User: The target is an ArsR family transcriptional regulator from Sulfuracidifex metallicus, possibly just one domain of it: MDQKAMVEEEIITLLKEGSLTSTEIMEKVIRKGIDATAEDIRQVLADMVREGKVNKKVDYDKKKFIFYLNVES

The starting binder is a nanobody, numbered sequentially along its chain: QVQLQESGGGLVQAGGSLRLSCAKSGRKVVILSVGWFRQAPGKEREFVAAIFTYTDRTNYADSVKGRFTILRDKGMNTAYLQMNSLEPEDTAVYYCAASEGFTTTPGKYDFWGQGTQVTVSS

Predicted starting complex, target first:
């Protein structure tokens, strides 16, 4: 399984538990020991949003984007 | 709880095709893997195919690669197993299963259907 796939699956696993900022996502993915740079993780996350795999919205209290999954019914 | 119901099993001649369906209902749980497993008489349950939600990445057992295709319909909470070029050795009870993680390991699947019989005659 390539690096992009491992990062994607970890991001989805993290977001299963709730929304996170990009900084939180990067920190948690790196903490899991996945061999990826912060830049790699940001790029994968951006691609996932563009591809519709993950959604983003503005959190006005945090003044940051937060990322989340649509839960299928 | 999450309920899975298979359908589409039956009797088919060798070389034929069959499509199995798996409908998910019940409580909302974030499912990351949907898989098909099968068990022939006197044999252990074995992995057939899986599709990972959100990424749509697929995995297949070597014995079915090129002949079987797993698909899913997000809006209908339904997964499918298209089985082409069927052989007598494909005869088994086929089970749909779902996991809250990304996995192809049967022991890590949390929810299981009742199974549907597929019989491939010579």
């Amino acid at each position: 399984m390539d690096q992009k796939a491992m990062v994607e699956e970890e991001i989805i696993t993290l977001l299963k538990e709730g929304s996170l900022t990009s900084t939180e996502i990067m920190e948690k993915v790196i903490r899991k020991g996945i061999d990826a740079t912060a830049e790699d993780i940001r790029q994968v996350l951006a691609d996932m949003v563009r591809e519709g795999k993950v959604n983003k919205k503005v959190d006005y209290d945090k003044k940051k984007f937060i990322f989340y999954l649509n839960v299928e019914s | 709880q999450v309920q899975l119901q298979e359908s589409g099993g039956g009797l088919v001649q060798a070389g034929g095709s069959l499509r199995l369906s798996c409908a998910k209902s019940g409580r909302k749980v974030v499912i990351l893997s949907v898989g098909w497993f099968r068990q022939a008489p006197g044999k252990e349950r074995e992995f057939v195919a899986a599709i990972f939600t959100y990424t749509d990445r697929t995995n297949y057992a070597d014995s079915v690669k090129g002949r079987f295709t797993i698909l899913r319909d997000k809006g209908m909470n339904t997964a499918y197993l298209q089985m082409n070029s069927l052989e007598p050795e494909d005869t088994a009870v086929y089970y749909c299963a779902a996991s809250e993680g990304f996995t192809t390991t049967p022991g890590k699947y949390d929810f299981w259907g009742q199974g549907t019989q597929v019989t491939v005659s010579s």

How does it sit?

Expert: Every structure and outcome here, however plausible, is computed rather than measured. The nanobody covers a helical stretch of the target, from Ala5 to Lys16, and the loop residues Leu69 to Ser73. CDR1 and CDR2 touch both regions, CDR3 meets the helical part, and the framework reaches target Glu72 and Ser73.

User: What does p.Val30Tyr + p.Leu32Val + p.Phe102Gln do to the binder? In CDR1, Val30 touches target Lys16 and Val71, and Leu32 touches Ile12 and Lys16. Phe102, in CDR3, lies against target Glu9 and Ile12.

Expert: Predicted binding is much weaker, with no reliable pose. Shrinking Leu32 and making position 102 polar may uncover target Ile12, though the mutations cannot be judged separately. The starting design remains the parent, the best so far, on which new mutations are made.

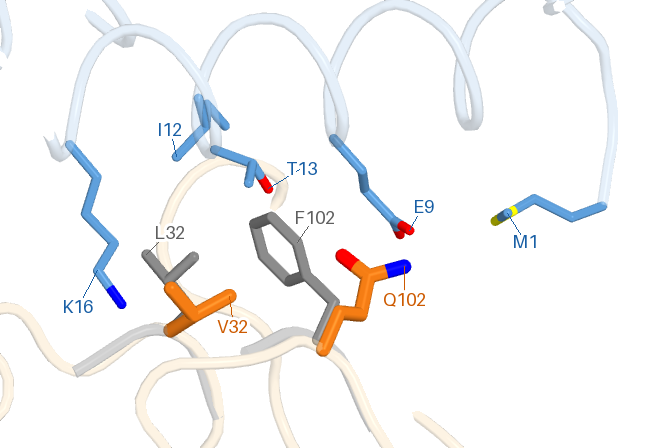
Binder p.Phe102Gln and p.Leu32Val overlaid on the parent's pose near target Glu9, Ile12 and Lys16, with old side chains gray, new ones orange and target residues blue. Throughout, dashed lines are the polar contacts of just the one model drawn; a bond that most other predictions lack is treated as absent in the text.

User: And p.Tyr54Leu + p.Arg57Lys + p.Glu100Pro? In CDR2, Tyr54 rests on target Ile12 and Leu69 and hydrogen-bonds to Asn70's backbone, while Arg57 touches target Ala5 and forms salt bridges with Glu8 and Glu9. Glu100, in CDR3, holds target Lys16 by a salt bridge and a backbone hydrogen bond.

Expert: This design is predicted to bind far worse, and its placement is uncertain. Leucine lacks tyrosine's hydroxyl and proline constrains the backbone, so several contacts could suffer together.

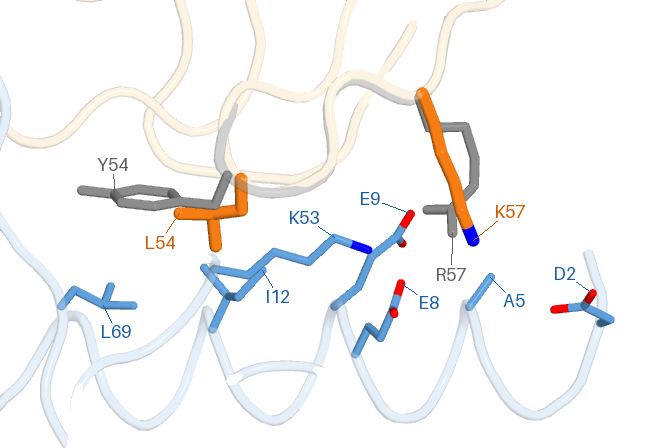
Binder p.Tyr54Leu and p.Arg57Lys on the parent's pose, near target Glu8, Glu9, Ile12 and Leu69.

User: What about p.Glu100Asn + p.Gly101Thr? Glu100 pairs with target Lys16, and its neighbor Gly101 has no persistent contact.

Expert: Predicted affinity increases, and this becomes the parent. Asn100 keeps the backbone hydrogen bond to target Lys16, and Thr101 grazes that lysine. The salt bridge goes, as does binder Leu32's contact with Lys16, so the contacts don't explain the gain. Threonine might stiffen CDR3, but neither mutation is tested alone.

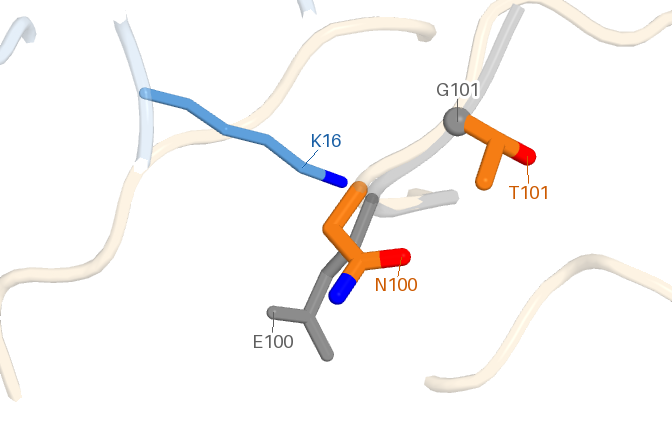
Binder p.Glu100Asn and p.Gly101Thr beside target Lys16.

User: How does p.Val29Trp + p.Arg57Phe fare? Val29, in CDR1, just brushes target Val71 and Glu72, and Arg57 pairs with target Glu8 and Glu9.

Expert: The predicted effect is strongly negative, and no dependable pose emerges. Phenylalanine cannot form salt bridges, and tryptophan may be too bulky at position 29.

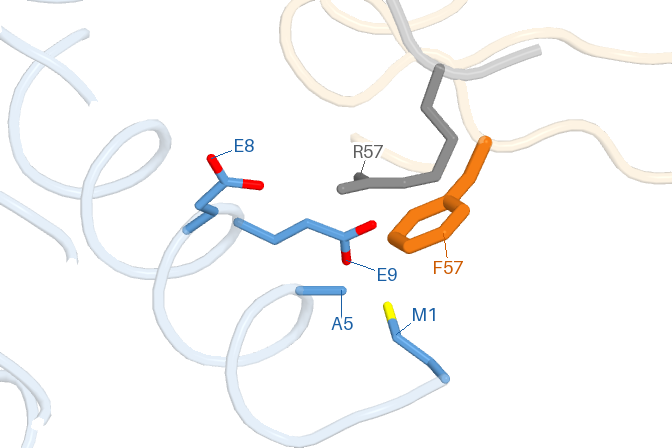
Binder p.Arg57Phe near target Ala5, Glu8 and Glu9.

User: Take p.Tyr54Gln alone. The tyrosine contacts target Ile12, Leu69 and the Asn70 backbone.

Expert: Predicted affinity decreases sharply, leaving the pose unresolved. Glutamine can hydrogen-bond, but it lacks a broad ring to cover those two hydrophobic side chains. That suggests the packing matters here, along with the reach of the hydroxyl.

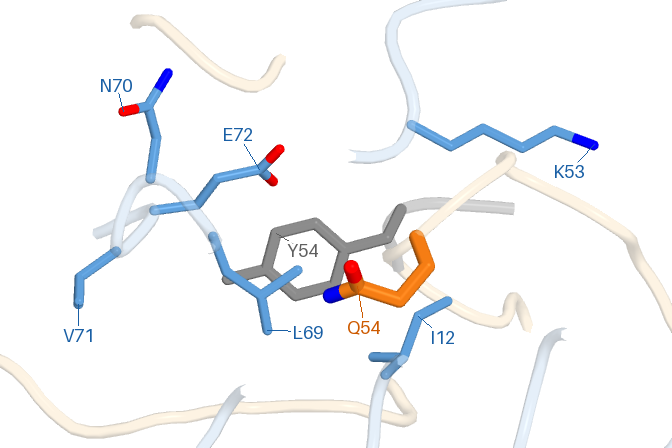
Binder p.Tyr54Gln on the parent's pose, near target Ile12, Leu69 and Asn70.

User: What happens with p.Leu32His + p.Tyr54Pro + p.Asn100Pro? Leu32 and Tyr54 share target Ile12, and Asn100's backbone bonds to target Lys16.

Expert: Predicted binding is far weaker, with no trustworthy arrangement of the chains. The surface facing target Ile12 loses a ring and becomes more polar, and the prolines could distort CDR2 and CDR3. Any of these may contribute.

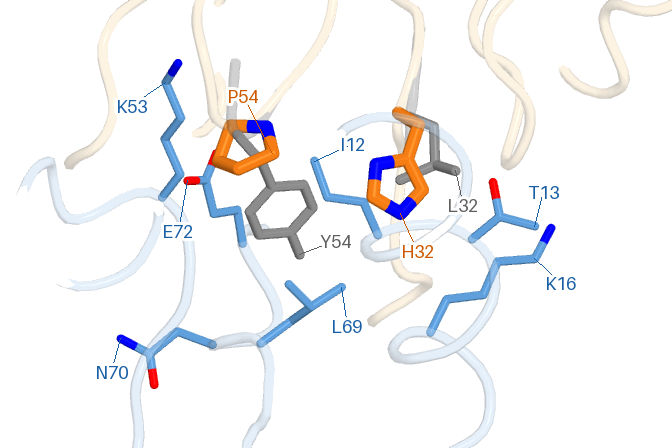
Binder p.Tyr54Pro and p.Leu32His on the parent's pose, near target Ile12, Lys16 and Leu69.

User: And p.Arg57Lys by itself? The arginine touches target Ala5 and pairs with Glu8 and Glu9.

Expert: It is predicted to bind worse. Lys57 makes no lasting target contact, and framework Asn77 loses a hydrogen bond to target Ser73. Charge alone seems insufficient: arginine's longer reach and broad guanidinium group probably let it span both glutamates.

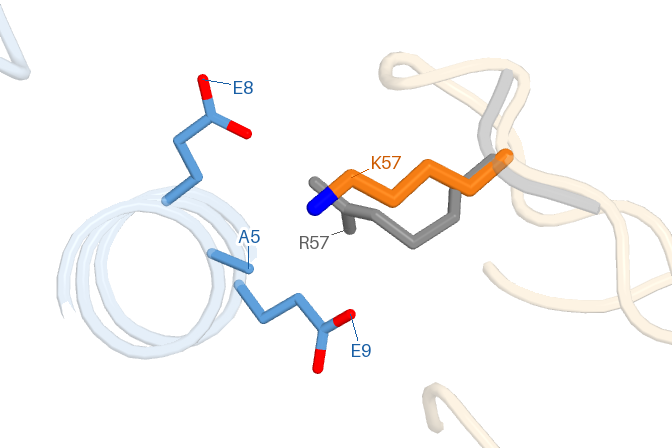
Binder p.Arg57Lys near target Ala5, Glu8 and Glu9.

User: What about p.Arg57Asn, replacing that same partner of target Glu8 and Glu9?

Expert: The predicted effect is negative. Asn57 has no stable hold on the target, and binder Phe52, in CDR2, loses contact with target Glu9. A short, neutral amide presumably offers neither the reach nor the charge this acidic patch favors.

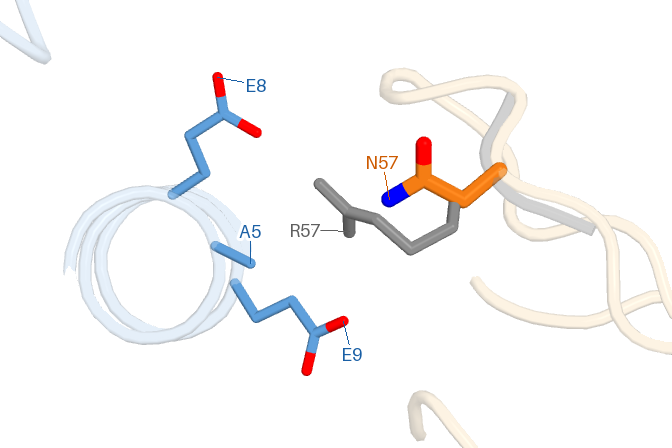
Binder p.Arg57Asn near target Ala5, Glu8 and Glu9.

User: What does p.Phe102Pro do, where the ring lies against target Glu9 and Ile12?

Expert: Predicted affinity decreases greatly, and the binder cannot be placed with confidence. Proline both removes the aromatic surface and restricts the CDR3 backbone, either of which could be responsible.

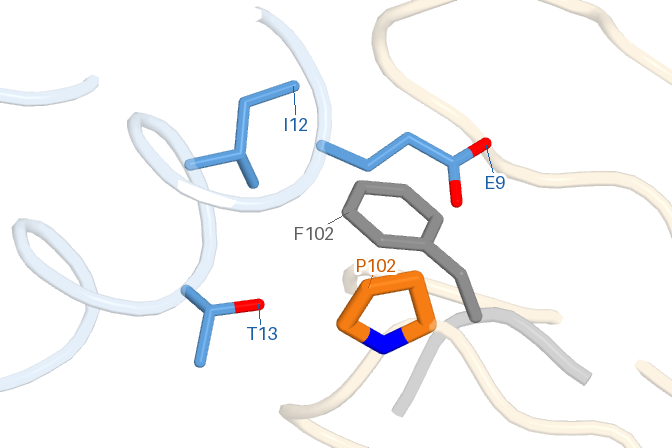
Binder p.Phe102Pro near target Glu9, Ile12 and Thr13.

User: And p.Lys28Arg + p.Phe102Pro + p.Lys108Arg? Lys28, in CDR1, touches target Ser73, Phe102 covers target Glu9 and Ile12, and Lys108, in CDR3, has no regular partner.

Expert: The design is predicted to bind much worse, with its pose in doubt. The proline has that effect alone, so this says little about the arginines except that they don't compensate.

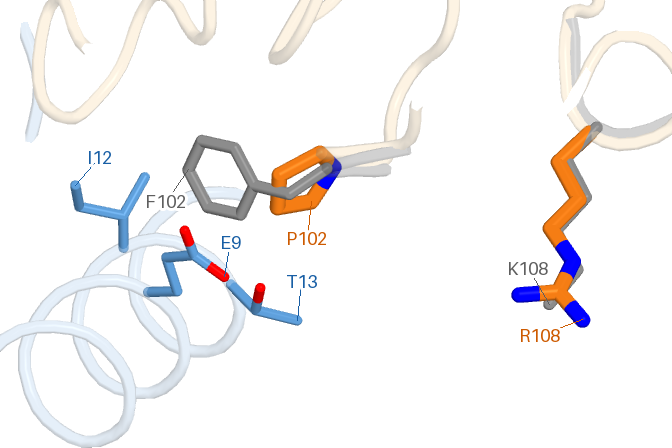
Binder p.Lys108Arg and p.Phe102Pro on the parent's pose, with target Glu9, Ile12 and Thr13.

User: How about p.Leu32Ile? The leucine rests against target Ile12.

Expert: Predicted binding is stronger, so the mutation joins the parent. Ile32 still touches target Ile12, while binder Val30 loses target Val71 and binder Phe52 loses target Glu9. Those contacts don't account for the improvement. Branching closer to the backbone may fit better or steady CDR1.

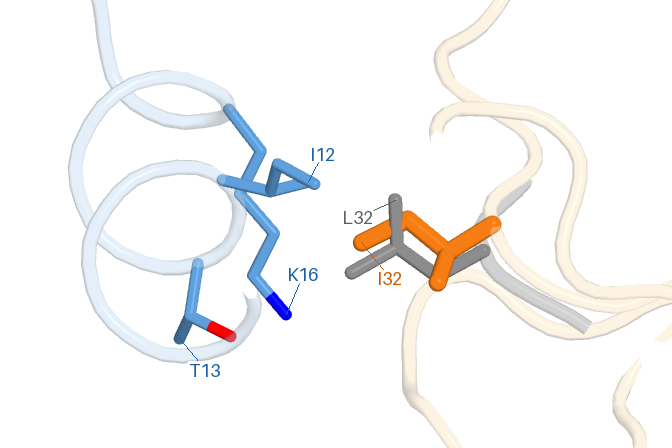
Binder p.Leu32Ile near target Ile12, Thr13 and Lys16.

User: What of p.Phe102Tyr, at the ring contacting target Glu9 and Ile12?

Expert: The predicted effect is large and negative. Tyr102 touches the same residues, so the contacts leave this unexplained. The added hydroxyl may crowd the site or be shielded from water without finding a partner.

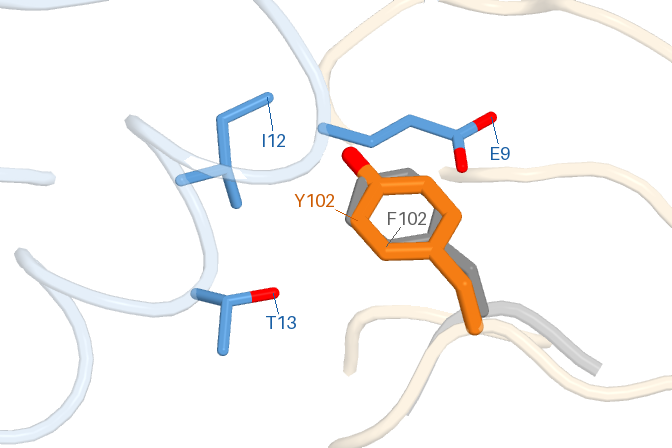
Binder p.Phe102Tyr near target Glu9, Ile12 and Thr13.

User: And p.Val30Ala + p.Ile32Phe? Val30 lies against target Lys16, and Ile32 against target Ile12.

Expert: Predicted binding is much weaker, and no convincing pose is found. Both replacements are nonpolar, so shape is the likelier issue: alanine may leave a gap, or phenylalanine may overfill its space.

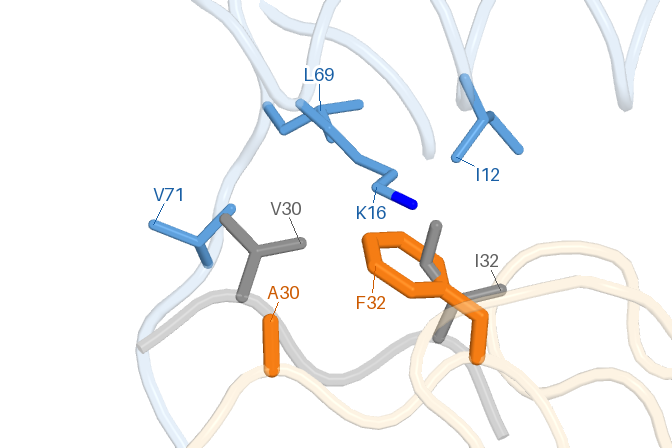
Binder p.Ile32Phe and p.Val30Ala near target Ile12, Lys16, Leu69 and Val71.

User: What about p.Lys28Pro + p.Tyr54Asp? Lys28 touches target Ser73, and Tyr54 meets target Ile12, Leu69 and Asn70.

Expert: Predicted affinity decreases steeply, without a reliable pose. Aspartate puts a small, charged group against a hydrophobic patch. Losing the tyrosine could be enough, so the proline's role is unknown.

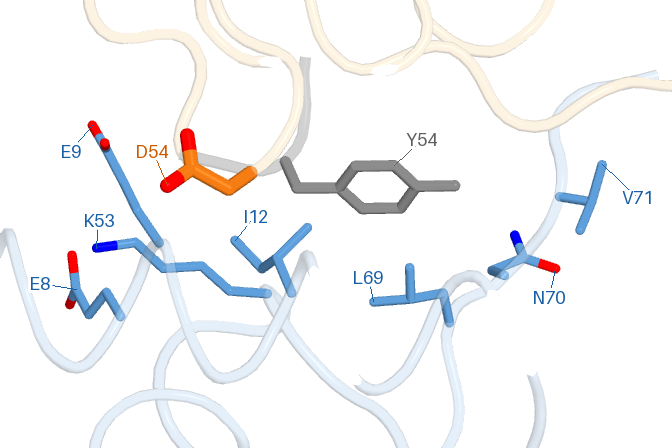
Binder p.Tyr54Asp on the parent's pose, near target Glu8, Ile12 and Leu69.

User: How does p.Gly26Ser + p.Arg27Lys + p.Lys28Gly fare? Of these CDR1 residues, only Lys28 has a consistent contact, with target Ser73.

Expert: It is predicted to bind better and becomes the parent. Ser26 hydrogen-bonds to target Glu72 through both side chain and backbone, Gly28 bonds backbone to backbone with that glutamate, and Lys27 touches target Ser73. In the framework, Lys24 gains a salt bridge to target Glu72, binder Arg72 loses its own, and Asn77 lets go of target Ser73. Glycine's flexibility may let CDR1 settle against the target's tail, but no single mutation can take the credit.

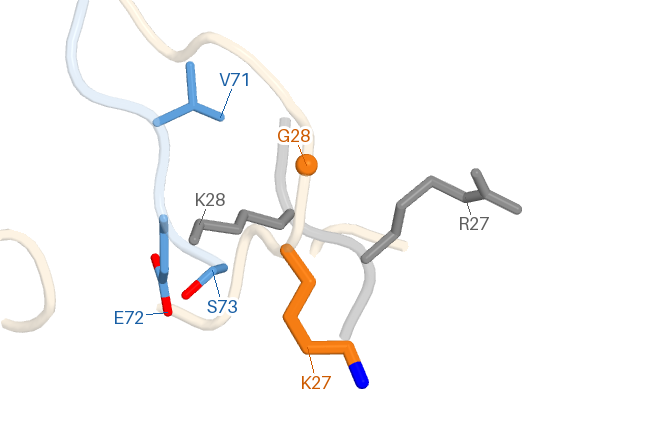
Binder p.Lys28Gly and p.Arg27Lys near target Val71, Glu72 and Ser73.

User: And p.Tyr54Arg + p.Arg57His? Tyr54 covers target Ile12 and Leu69. Arg57 pairs with target Glu8 and Glu9, though it is also near the target's positively charged Lys53.

Expert: Predicted binding is far weaker, and the placement is unreliable. Histidine is shorter and mostly neutral, so any relief from repulsion probably costs the salt bridges. Arginine at 54 also brings charge to the hydrophobic patch.

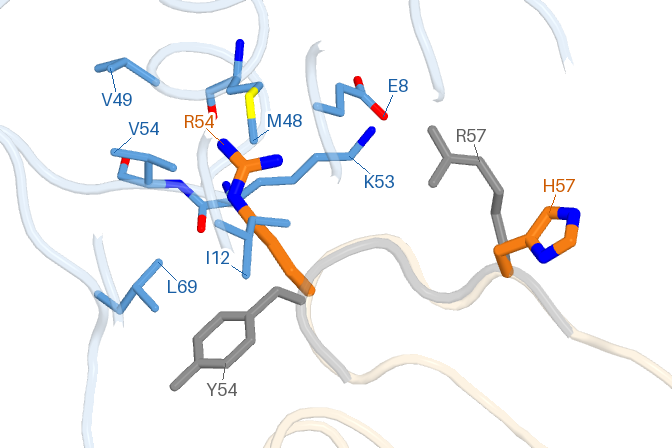
Binder p.Tyr54Arg and p.Arg57His on the parent's pose, near target Glu8, Ile12, Lys53 and Leu69.

User: What does p.Ser26Asp do? The serine hydrogen-bonds to target Glu72.

Expert: The predicted effect is negative, and the parent keeps its serine. Asp26 only skims target Glu72 and Ser73, Lys27 loses target Ser73, and Gly28 loses its backbone bond to target Glu72. Repulsion between the carboxylates probably pushes this stretch away.

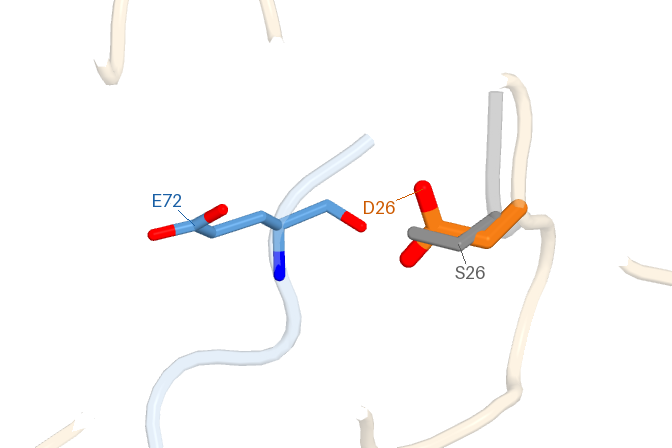
Binder p.Ser26Asp beside target Glu72.

User: Which design is best overall?

Expert: The one carrying p.Gly26Ser + p.Arg27Lys + p.Lys28Gly + p.Leu32Ile + p.Glu100Asn + p.Gly101Thr. It is predicted to bind far better than the starting design, with a confidently modelled interface.

Its sequence is: QVQLQESGGGLVQAGGSLRLSCAKSSKGVVIISVGWFRQAPGKEREFVAAIFTYTDRTNYADSVKGRFTILRDKGMNTAYLQMNSLEPEDTAVYYCAASNTFTTTPGKYDFWGQGTQVTVSS

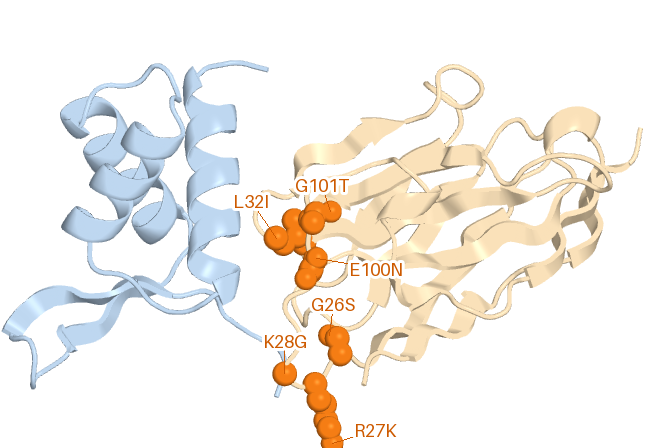
The whole final complex, with the target pale blue, the binder pale orange and side chains that differ from the start as orange spheres.

User: So what does this target want from a binder?

Expert: The predictions favor closely fitted hydrophobic cover for target Ile12, supplied by binder Ile32, Tyr54 and Phe102. Tyrosine suits position 54, where it also reaches target Leu69 and the Asn70 backbone, whereas phenylalanine is much preferred to tyrosine at 102. Target Glu8 and Glu9 favor arginine at binder position 57 over lysine or asparagine.

Target Lys16 is met by binder Val30 and the backbone of Asn100, and appears not to need a salt bridge. At target Glu72 and Ser73, the predictions favor binder Ser26, Lys27 and Gly28 together, with Lys24 providing a positive charge.

They argue against replacing Tyr54 or Arg57, putting proline or an extra hydroxyl at 102, and placing an acid at 26, beside target Glu72.